Antibody Fv design against a Dadabacteria transcriptional repressor

The target was a transcriptional repressor from a Dadabacteria bacterium, possibly a single domain of it: MEICRPRRTFADFVEACREAGLSPTPQREVIYSVLAASEDHPTADEVHQRVREVDRRISLATVYRNLRLFADAGLIEEVATGGNFARYDANQATHYHLVCKRCGSVADVAADVLPDVGNVRRVVEGFEVQDLKVNLLGLCAACRAASEA

The starting Fv, numbered sequentially along each chain, was: VH: EVQLQESGPSLVKPSQTLSLTCSVTGDSDTSYYRSWIRKFPGNKLEYMGYISYSGNTLYHPSLKSRISITRDTSKNQYYLQLNSVTTEDTATYYCASLQQGVWGAGTTVTVSS VL: DIVLTQSPATLSVTPGDSVSLSCRASQSVIIALHWYQQKSHESPRLLIKYAKVLLSGIPSRFSGSGSGTDFTLSINSVETEDFGMYFCQQQLQELYTFGGGTKLEIK

Backbone model:
């Protein structure tokens, strides 16, 4: 499956923190950089494992708290997976997610797969639409293969 | 241990298509990008683009009209196709998984009449 | 795109000298800046990730520092095996980019 994807883009971290009333502390720089450099959609625990490679003093609780602060501030997206653990995405470019209902895996898909949905912001009269999130729910190839066995 | 290895022609004529294969071993599945990078004579590195697990691609803007990166997950391979090559495409081509810190050995491709 | 500018382009030193290589980003990459060494006829080798984290097996004479836009790779007491090309690379924003490189050569 070949899908043309928009570029991954990321917030100006210092400016975004300032706008959200968050100090861009060294710990927050580490957590955000690790997430932003991640090519997958990690859970908080996976982010923590990678963060410990940079600074072993940063706890899982600190990582989780800051991921929630970043998500609340709009610097990152928390992707609901239907399971016990959310996954995180620092990509600011418009895109959608494929979410496996069984294993919780997350993959990106280009927004142009659903072009009419992208125009909802302009057709909702009298309502100021500020954001659009789209998750396509189903079963990944691995989970489909497992259920067919 | 993940290993990457490039294969393909060492000589391509101008205006033809350069096609390279990257074979991945020691990694049955990954969320990591599979990248192509090239090094020009003069030691300049250029990130050409990637393909992700989900098949998403991103290409260097200067190559966008003539580059294609594809994959075959059943063979654990991914591919570079660069159309309409010129002598300025002469370079050593690497496949890499940058988040894993793994590079192939590189293959030198000369574009010449 | 984030442009990475490395300086100097060439650095000629005698074994035993200590050196610093500069990488400047056109916009902040926070700490998502990595350093590679490439010797003749070899693939690039990752030395330092996230500005300062030395990979396993890399000699302790290598160190990295910086954040934001200004980064430095330092080699304390250069050894003959250290000569070659050094590249910085950012992994914050796609398209990923490399610096132009610094050639470390024997004086």
């Amino acid at each position: 499956m070949e899908i043309c994807r928009p570029r991954r883009t990321f917030a100006d971290f210092v400016e975004a923190c300032r706008e959200a009333g968050l100090s861009p502390t060294p710990q927050r720089e580490v957590i955000y950089s690790v997430l932003a450099a991640s090519e997958d959609h990690p859970t908080a625990d996976e982010v923590h494992q990678r963060v410990r490679e940079v600074d072993r003093r940063i706890s899982l609780a600190t990582v989780y708290r800051n991921l929630r602060l970043f998500a609340d501030a709009g610097l990152i997206e928390e992707v609901a997976t239907g399971g016990n653990f959310a996954r995180y995405d620092a990509n600011q470019a418009t895109h959608y997610h494929l979410v496996c209902k069984r294993c919780g895996s997350v993959a990106d898909v280009a927004a142009d797969v659903l072009p009419d949905v992208g125009n909802v912001r302009r057709v909702v009269e009298g309502f100021e639409v500020q954001d659009l999130k789209v998750n396509l729910l189903g079963l990944c190839a691995a989970c489909r293969a497992a259920s067919e066995a | 241990e993940v290993q990457l290895q490039e294969s393909g022609p060492s000589l391509v004529k101008p205006s033809q298509t350069l096609s390279l294969t990257c074979s991945v071993t020691g990694d049955s599945d990954t969320s990591y990008y599979r990248s192509w990078i090239r090094k020009f004579p003069g030691n300049k590195l250029e990130y050409m683009g990637y393909i992700s697990y989900s098949g998403n691609t991103l290409y260097h803007p200067s190559l966008k009209s003539r580059i294609s990166i594809t994959r075959d997950t059943s063979k654990n391979q991914y591919y570079l196709q660069l159309n309409s090559v010129t002598t300025e495409d002469t370079a050593t081509y690497y496949c890499a998984s940058l988040q894993q810190g793994v590079w192939g050995a590189g293959t030198t491709v000369t574009v010449s009449s | 795109d984030i442009v990475l500018t490395q300086s100097p382009a060439t650095l000629s030193v005698t074994p035993g000298d200590s050196v610093s290589l500069s990488c400047r980003a056109s916009q902040s990459v926070i700490i998502a800046l990595h350093w590679y060494q490439q010797k003749s006829h070899e693939s690039p080798r990752l030395l330092i990730k996230y500005a300062k984290v030395l990979l396993s097996g890399i000699p302790s004479r290598f160190s990295g520092s910086g954040s934001g836009t200004d980064f430095t790779l330092s080699i304390n007491s250069v050894e003959t095996e250290d000569f070659g090309m050094y590249f910085c690379q950012q992994q914050l924003q796609e398209l990923y980019t490399f610096g132009g490189g610094t050639k470390l050569e024997i004086k």

Every structure and outcome here reflects a computer prediction of the interface, and none was measured in a laboratory.

The first step, light K49R, was predicted to be harmful. This framework lysine had formed a salt bridge with target E53, and with arginine the complex could not be placed reliably. Since the charge was unchanged, the length or shape of the side chain may have mattered. The starting design remained the running best.

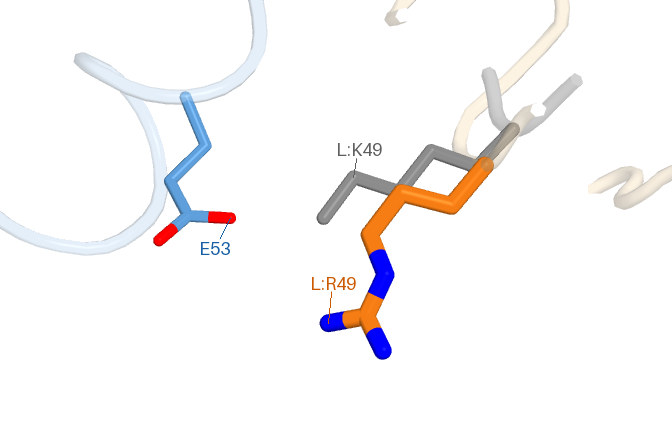
Light K49R beside target E53, with the old side chain in gray, the new one in orange and target residues in blue. These views use one predicted model apiece and draw its polar contacts as dashes; the text counts only contacts that most of the models share.

Light K52Q with light L92E gave a large predicted loss. K52 in CDR-L2 had only grazed target V54, and L92 in CDR-L3 had brushed target F10, Y32 and A36. The variant had no dependable pose. A carboxylate might suit that largely nonpolar patch poorly, but the two swaps could not be separated, and both were dropped.

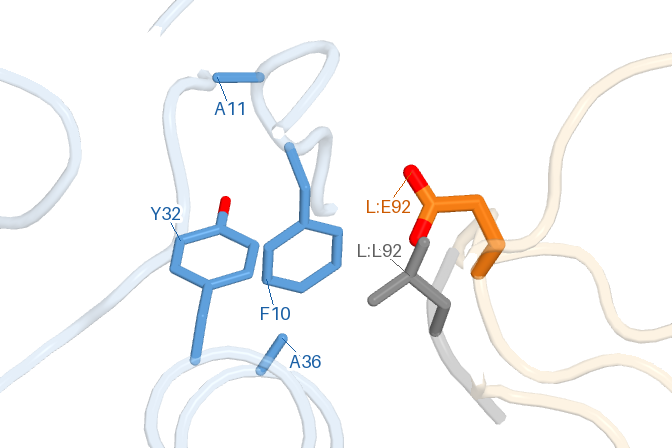
Light L92E, laid onto the earlier pose, near target F10, A11, Y32 and A36.

With light Y96F, predicted affinity decreased, and the swap was not kept. The CDR-L3 tyrosine had hydrogen-bonded to E39 in a target loop. Phenylalanine lacks the hydroxyl, so the acid probably lost a polar partner, although the new pose was too uncertain to show this.

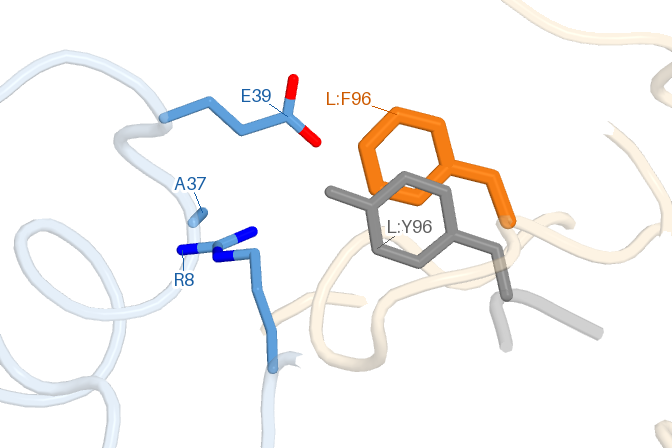
Light Y96F with target R8, A37 and E39.

Pairing light I31K with light Q91N was expected to reduce affinity sharply. I31 in CDR-L1 had rested on V30 and S33 of a target helix, and Q91 in CDR-L3 on target A37. No clear arrangement emerged afterward. Lysine brought charge to a hydrophobic contact and asparagine had less reach than glutamine, so either could have contributed. Neither was retained.

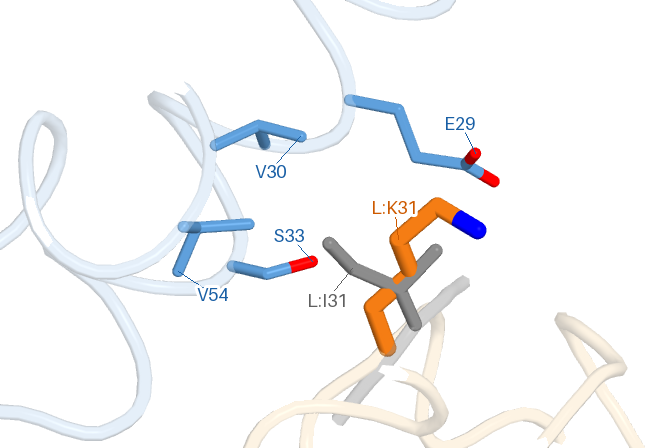
Light I31K near target E29, V30, S33 and V54.

The next step combined light Y50S with light Y96F, for a large predicted loss, and was discarded. Y50 in CDR-L2 had covered target V34, A37 and V54, a nonpolar surface that serine is too small to span. The hydroxyl that bonded to target E39 was also removed, and the pose was unresolved. Because Y96F alone had cost less, Y50S probably added to the damage.

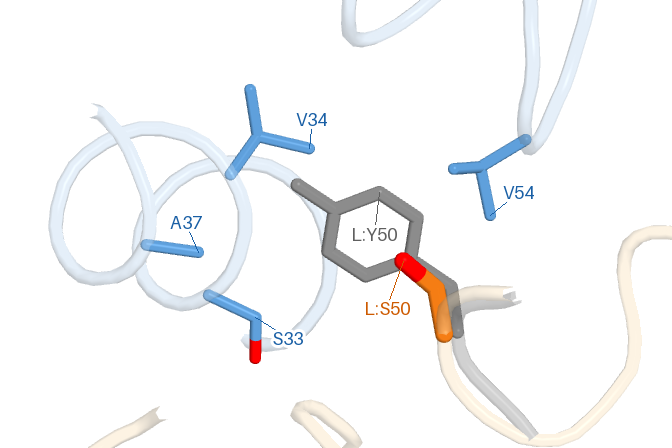
Light Y50S, overlaid on the earlier pose, with target S33, V34, A37 and V54.

Light Q93I alone was predicted to be very harmful and was rejected. This CDR-L3 glutamine had made no consistent contact with the target, and the variant could not be positioned with confidence, so contacts did not explain the result. One possibility is that a beta-branched side chain disturbed the shape of the loop.

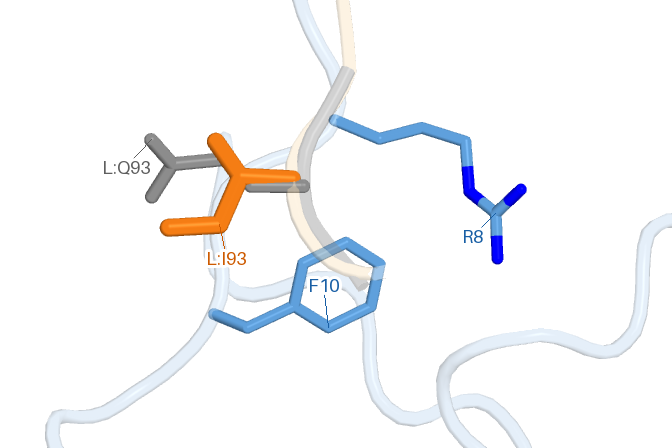
Light Q93I, placed on the earlier pose, near target R8 and F10.

Predicted affinity fell steeply with light I31F and light L92F together. I31 had lain against target V30 and S33, while L92 had only skimmed target F10, Y32 and A36. Both swaps preserved hydrophobicity but added rigid bulk, which the helix face may not have had room for. No trustworthy pose was available to check this, and neither swap was carried forward.

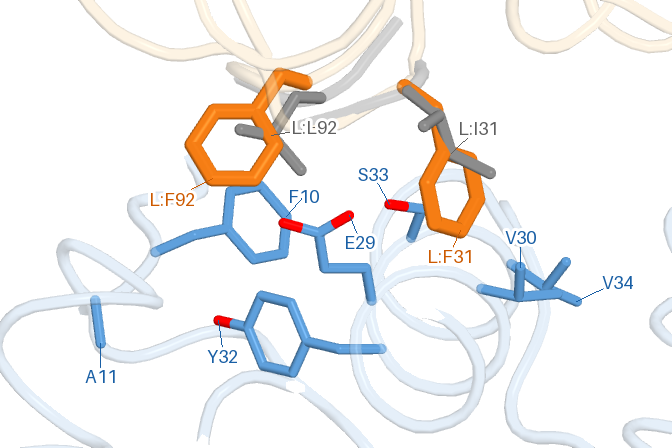
Light I31F and L92F, laid onto the earlier pose, with target F10, A11, E29, V30, Y32, S33 and V34.

Heavy Y33F with light I30F produced a large predicted loss. Y33 in CDR-H1 had pressed against target E39 and made a backbone hydrogen bond with it, an interaction that needs no tyrosine hydroxyl. I30 in CDR-L1 had nestled against target F13, E29 and Y32, where a ring might be crowded. With the pose uncertain and the swaps paired, the cause stayed open, and both were set aside.

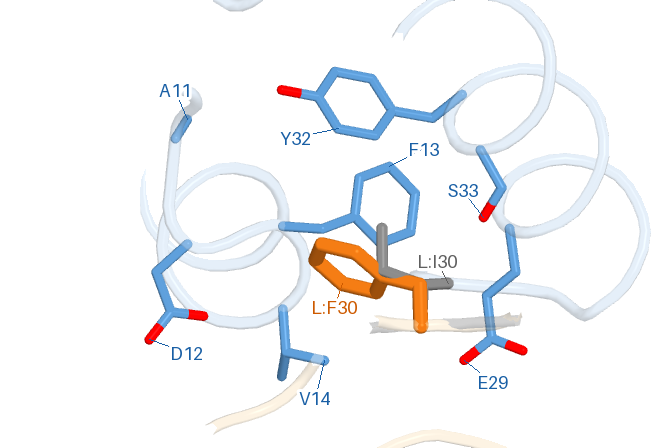
Light I30F, overlaid on the earlier pose, among target A11, D12, F13, V14, E29, Y32 and S33.

Light K49R together with light Q93V was expected to reduce affinity greatly. The first swap replaced the lysine paired with target E53, the second changed a residue with no lasting target contact, and the modelled complex was unreliable. The loss exceeded that of K49R alone, suggesting that valine, beta-branched like isoleucine, also suited light position 93 poorly. The running best was unchanged.

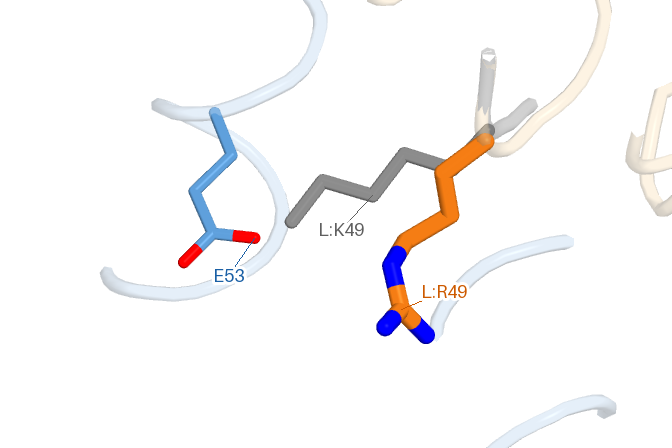
Light K49R, placed on the earlier pose, beside target E53.

Heavy S31M and light K49N were jointly predicted to be very harmful and were not adopted. S31 in CDR-H1 had sat at the edge of target E39 and D40, and methionine put a longer, nonpolar group by those acids. Asparagine could not replace the lysine's salt bridge to target E53. Either was a plausible cause, and no firm pose distinguished them.

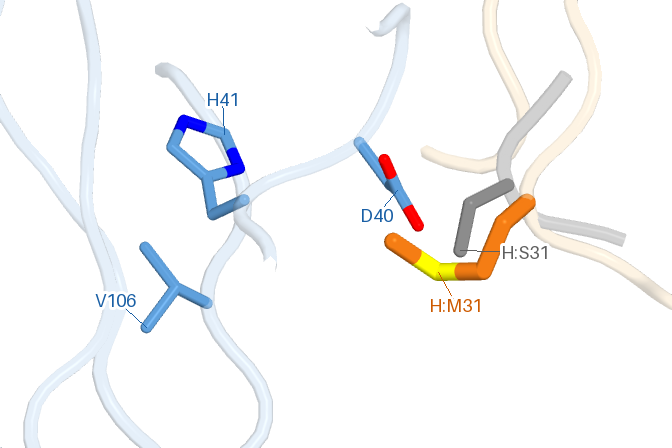
Heavy S31M, laid onto the earlier pose, near target D40, H41 and V106.

Heavy S54G with heavy Q99M gave a predicted gain and became the running best. In CDR-H2, S54 had hydrogen-bonded to the backbone of target D108, whereas glycine made only light contact with target L98, A107, D108 and V109. In CDR-H3, Q99 had touched target E39 and bonded to its backbone, whereas methionine lay across target S38, E39 and R50. Broader packing or a more flexible CDR-H2 may have outweighed the lost hydrogen bonds, but neither swap was tested alone.

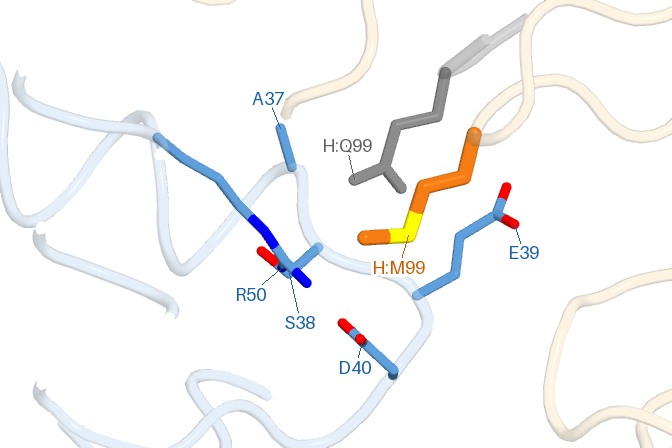
Heavy Q99M with target A37, S38, E39, D40 and R50.

On that new background, light Y50D with light L92Y sharply decreased predicted affinity. Aspartate put a short, charged group where tyrosine had covered target V34, A37 and V54. At light position 92, a large ring replaced a leucine that had just reached target F10 and A36. Both changes could have spoiled the fit to nonpolar surface, though the pose was too doubtful to say. Both were dropped.

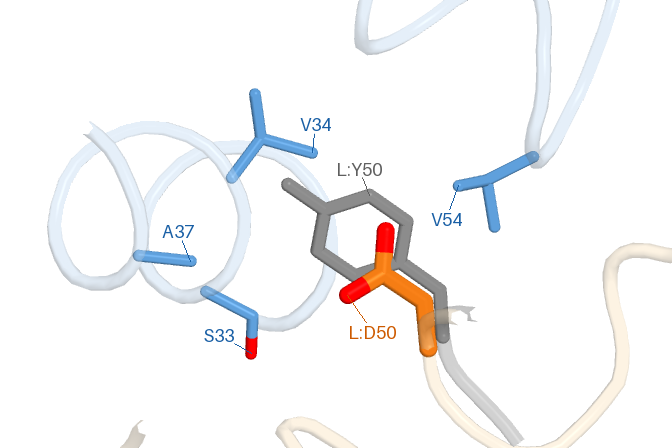
Light Y50D, overlaid on the earlier pose, with target S33, V34, A37 and V54.

Heavy Y32L was predicted to be helpful and joined the running best. The CDR-H1 tyrosine had held no stable target contact, while leucine settled against target D40. The pose also shifted: heavy G54 gained a backbone-to-backbone hydrogen bond with target D108, and light E94 lost its packing and hydrogen bond with target R8. The benefit may therefore have come from reseating the Fv as much as from the leucine's own contact.

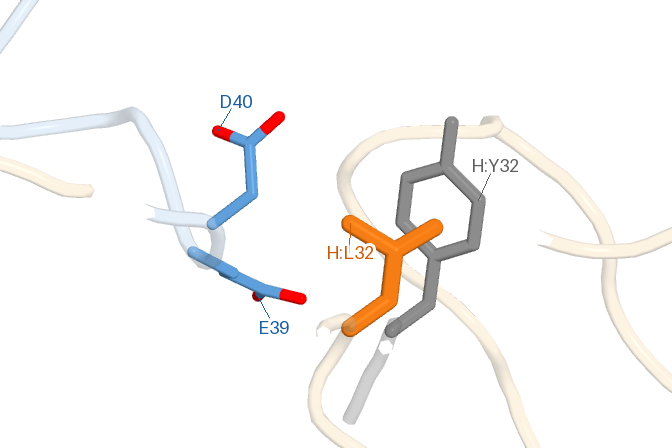
Heavy Y32L near target E39 and D40.

Heavy Y33N with light Y96R was expected to enhance affinity, and both swaps were kept. Asparagine preserved the contact with target E39 but gave up the hydrogen bond that heavy Y33 had by then formed with target D108. Light Y96 had come to make only glancing contact with target R7 and E39, and arginine formed a salt bridge with E39. Elsewhere, heavy N56 gained contact with target A110, light E94 bonded to target N91, and light Q91 lost a hydrogen bond to target E39. The salt bridge was a plausible contributor, consistent with the predicted loss from phenylalanine at that position, but it was not isolated.

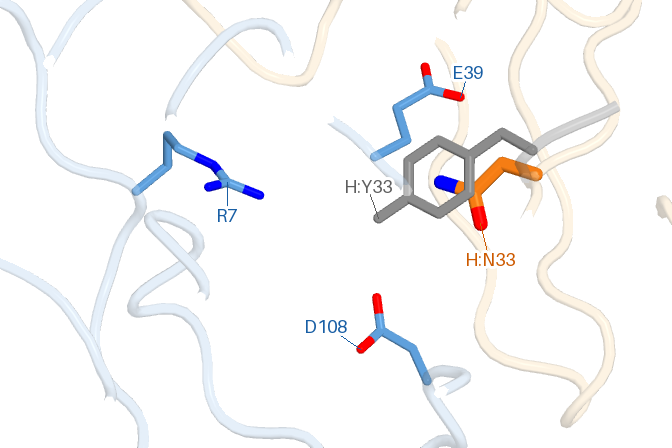
Heavy Y33N with target R7, E39 and D108.

The best design overall carried heavy Y32L, Y33N, S54G and Q99M and light Y96R. It showed a large predicted gain over the start and had a confidently modelled interface.

Its sequence was: VH: EVQLQESGPSLVKPSQTLSLTCSVTGDSDTSLNRSWIRKFPGNKLEYMGYISYGGNTLYHPSLKSRISITRDTSKNQYYLQLNSVTTEDTATYYCASLMQGVWGAGTTVTVSS VL: DIVLTQSPATLSVTPGDSVSLSCRASQSVIIALHWYQQKSHESPRLLIKYAKVLLSGIPSRFSGSGSGTDFTLSINSVETEDFGMYFCQQQLQELRTFGGGTKLEIK

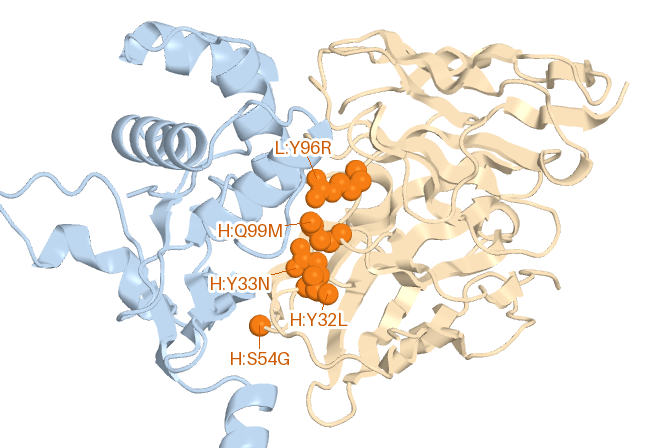
The whole final complex, with the target in pale blue, the binder in pale orange and side chains that differ from the start as orange spheres.

Against this target, the predictions favored a light chain that covered the helical surface with closely fitting side chains: I30 against target F10, E29 and S33, I31 against V30 and V54, Y50 against V34 and V54, and L92 against F10, Y32 and S33. Light Q91 hydrogen-bonded to the backbone of target A37. Opposite charges surrounded this patch, with light K49, R96 and E94 pairing with target E53, E39 and R7, respectively. On the heavy chain, the favored combination put N33 and a flexible, nonpolar M99 against the target's E39 loop, a leucine at position 32, and a glycine at 54 whose backbone met the target strand at D108.

The predictions disfavored arginine at light 49, beta-branched residues at light 93 and phenylalanine at light 96. On the weaker evidence of paired swaps, they also argued against shrinking light Y50, removing the charge at light 49, adding rings at light 30, 31 or 92, and placing charges at light 31, 50 or 92.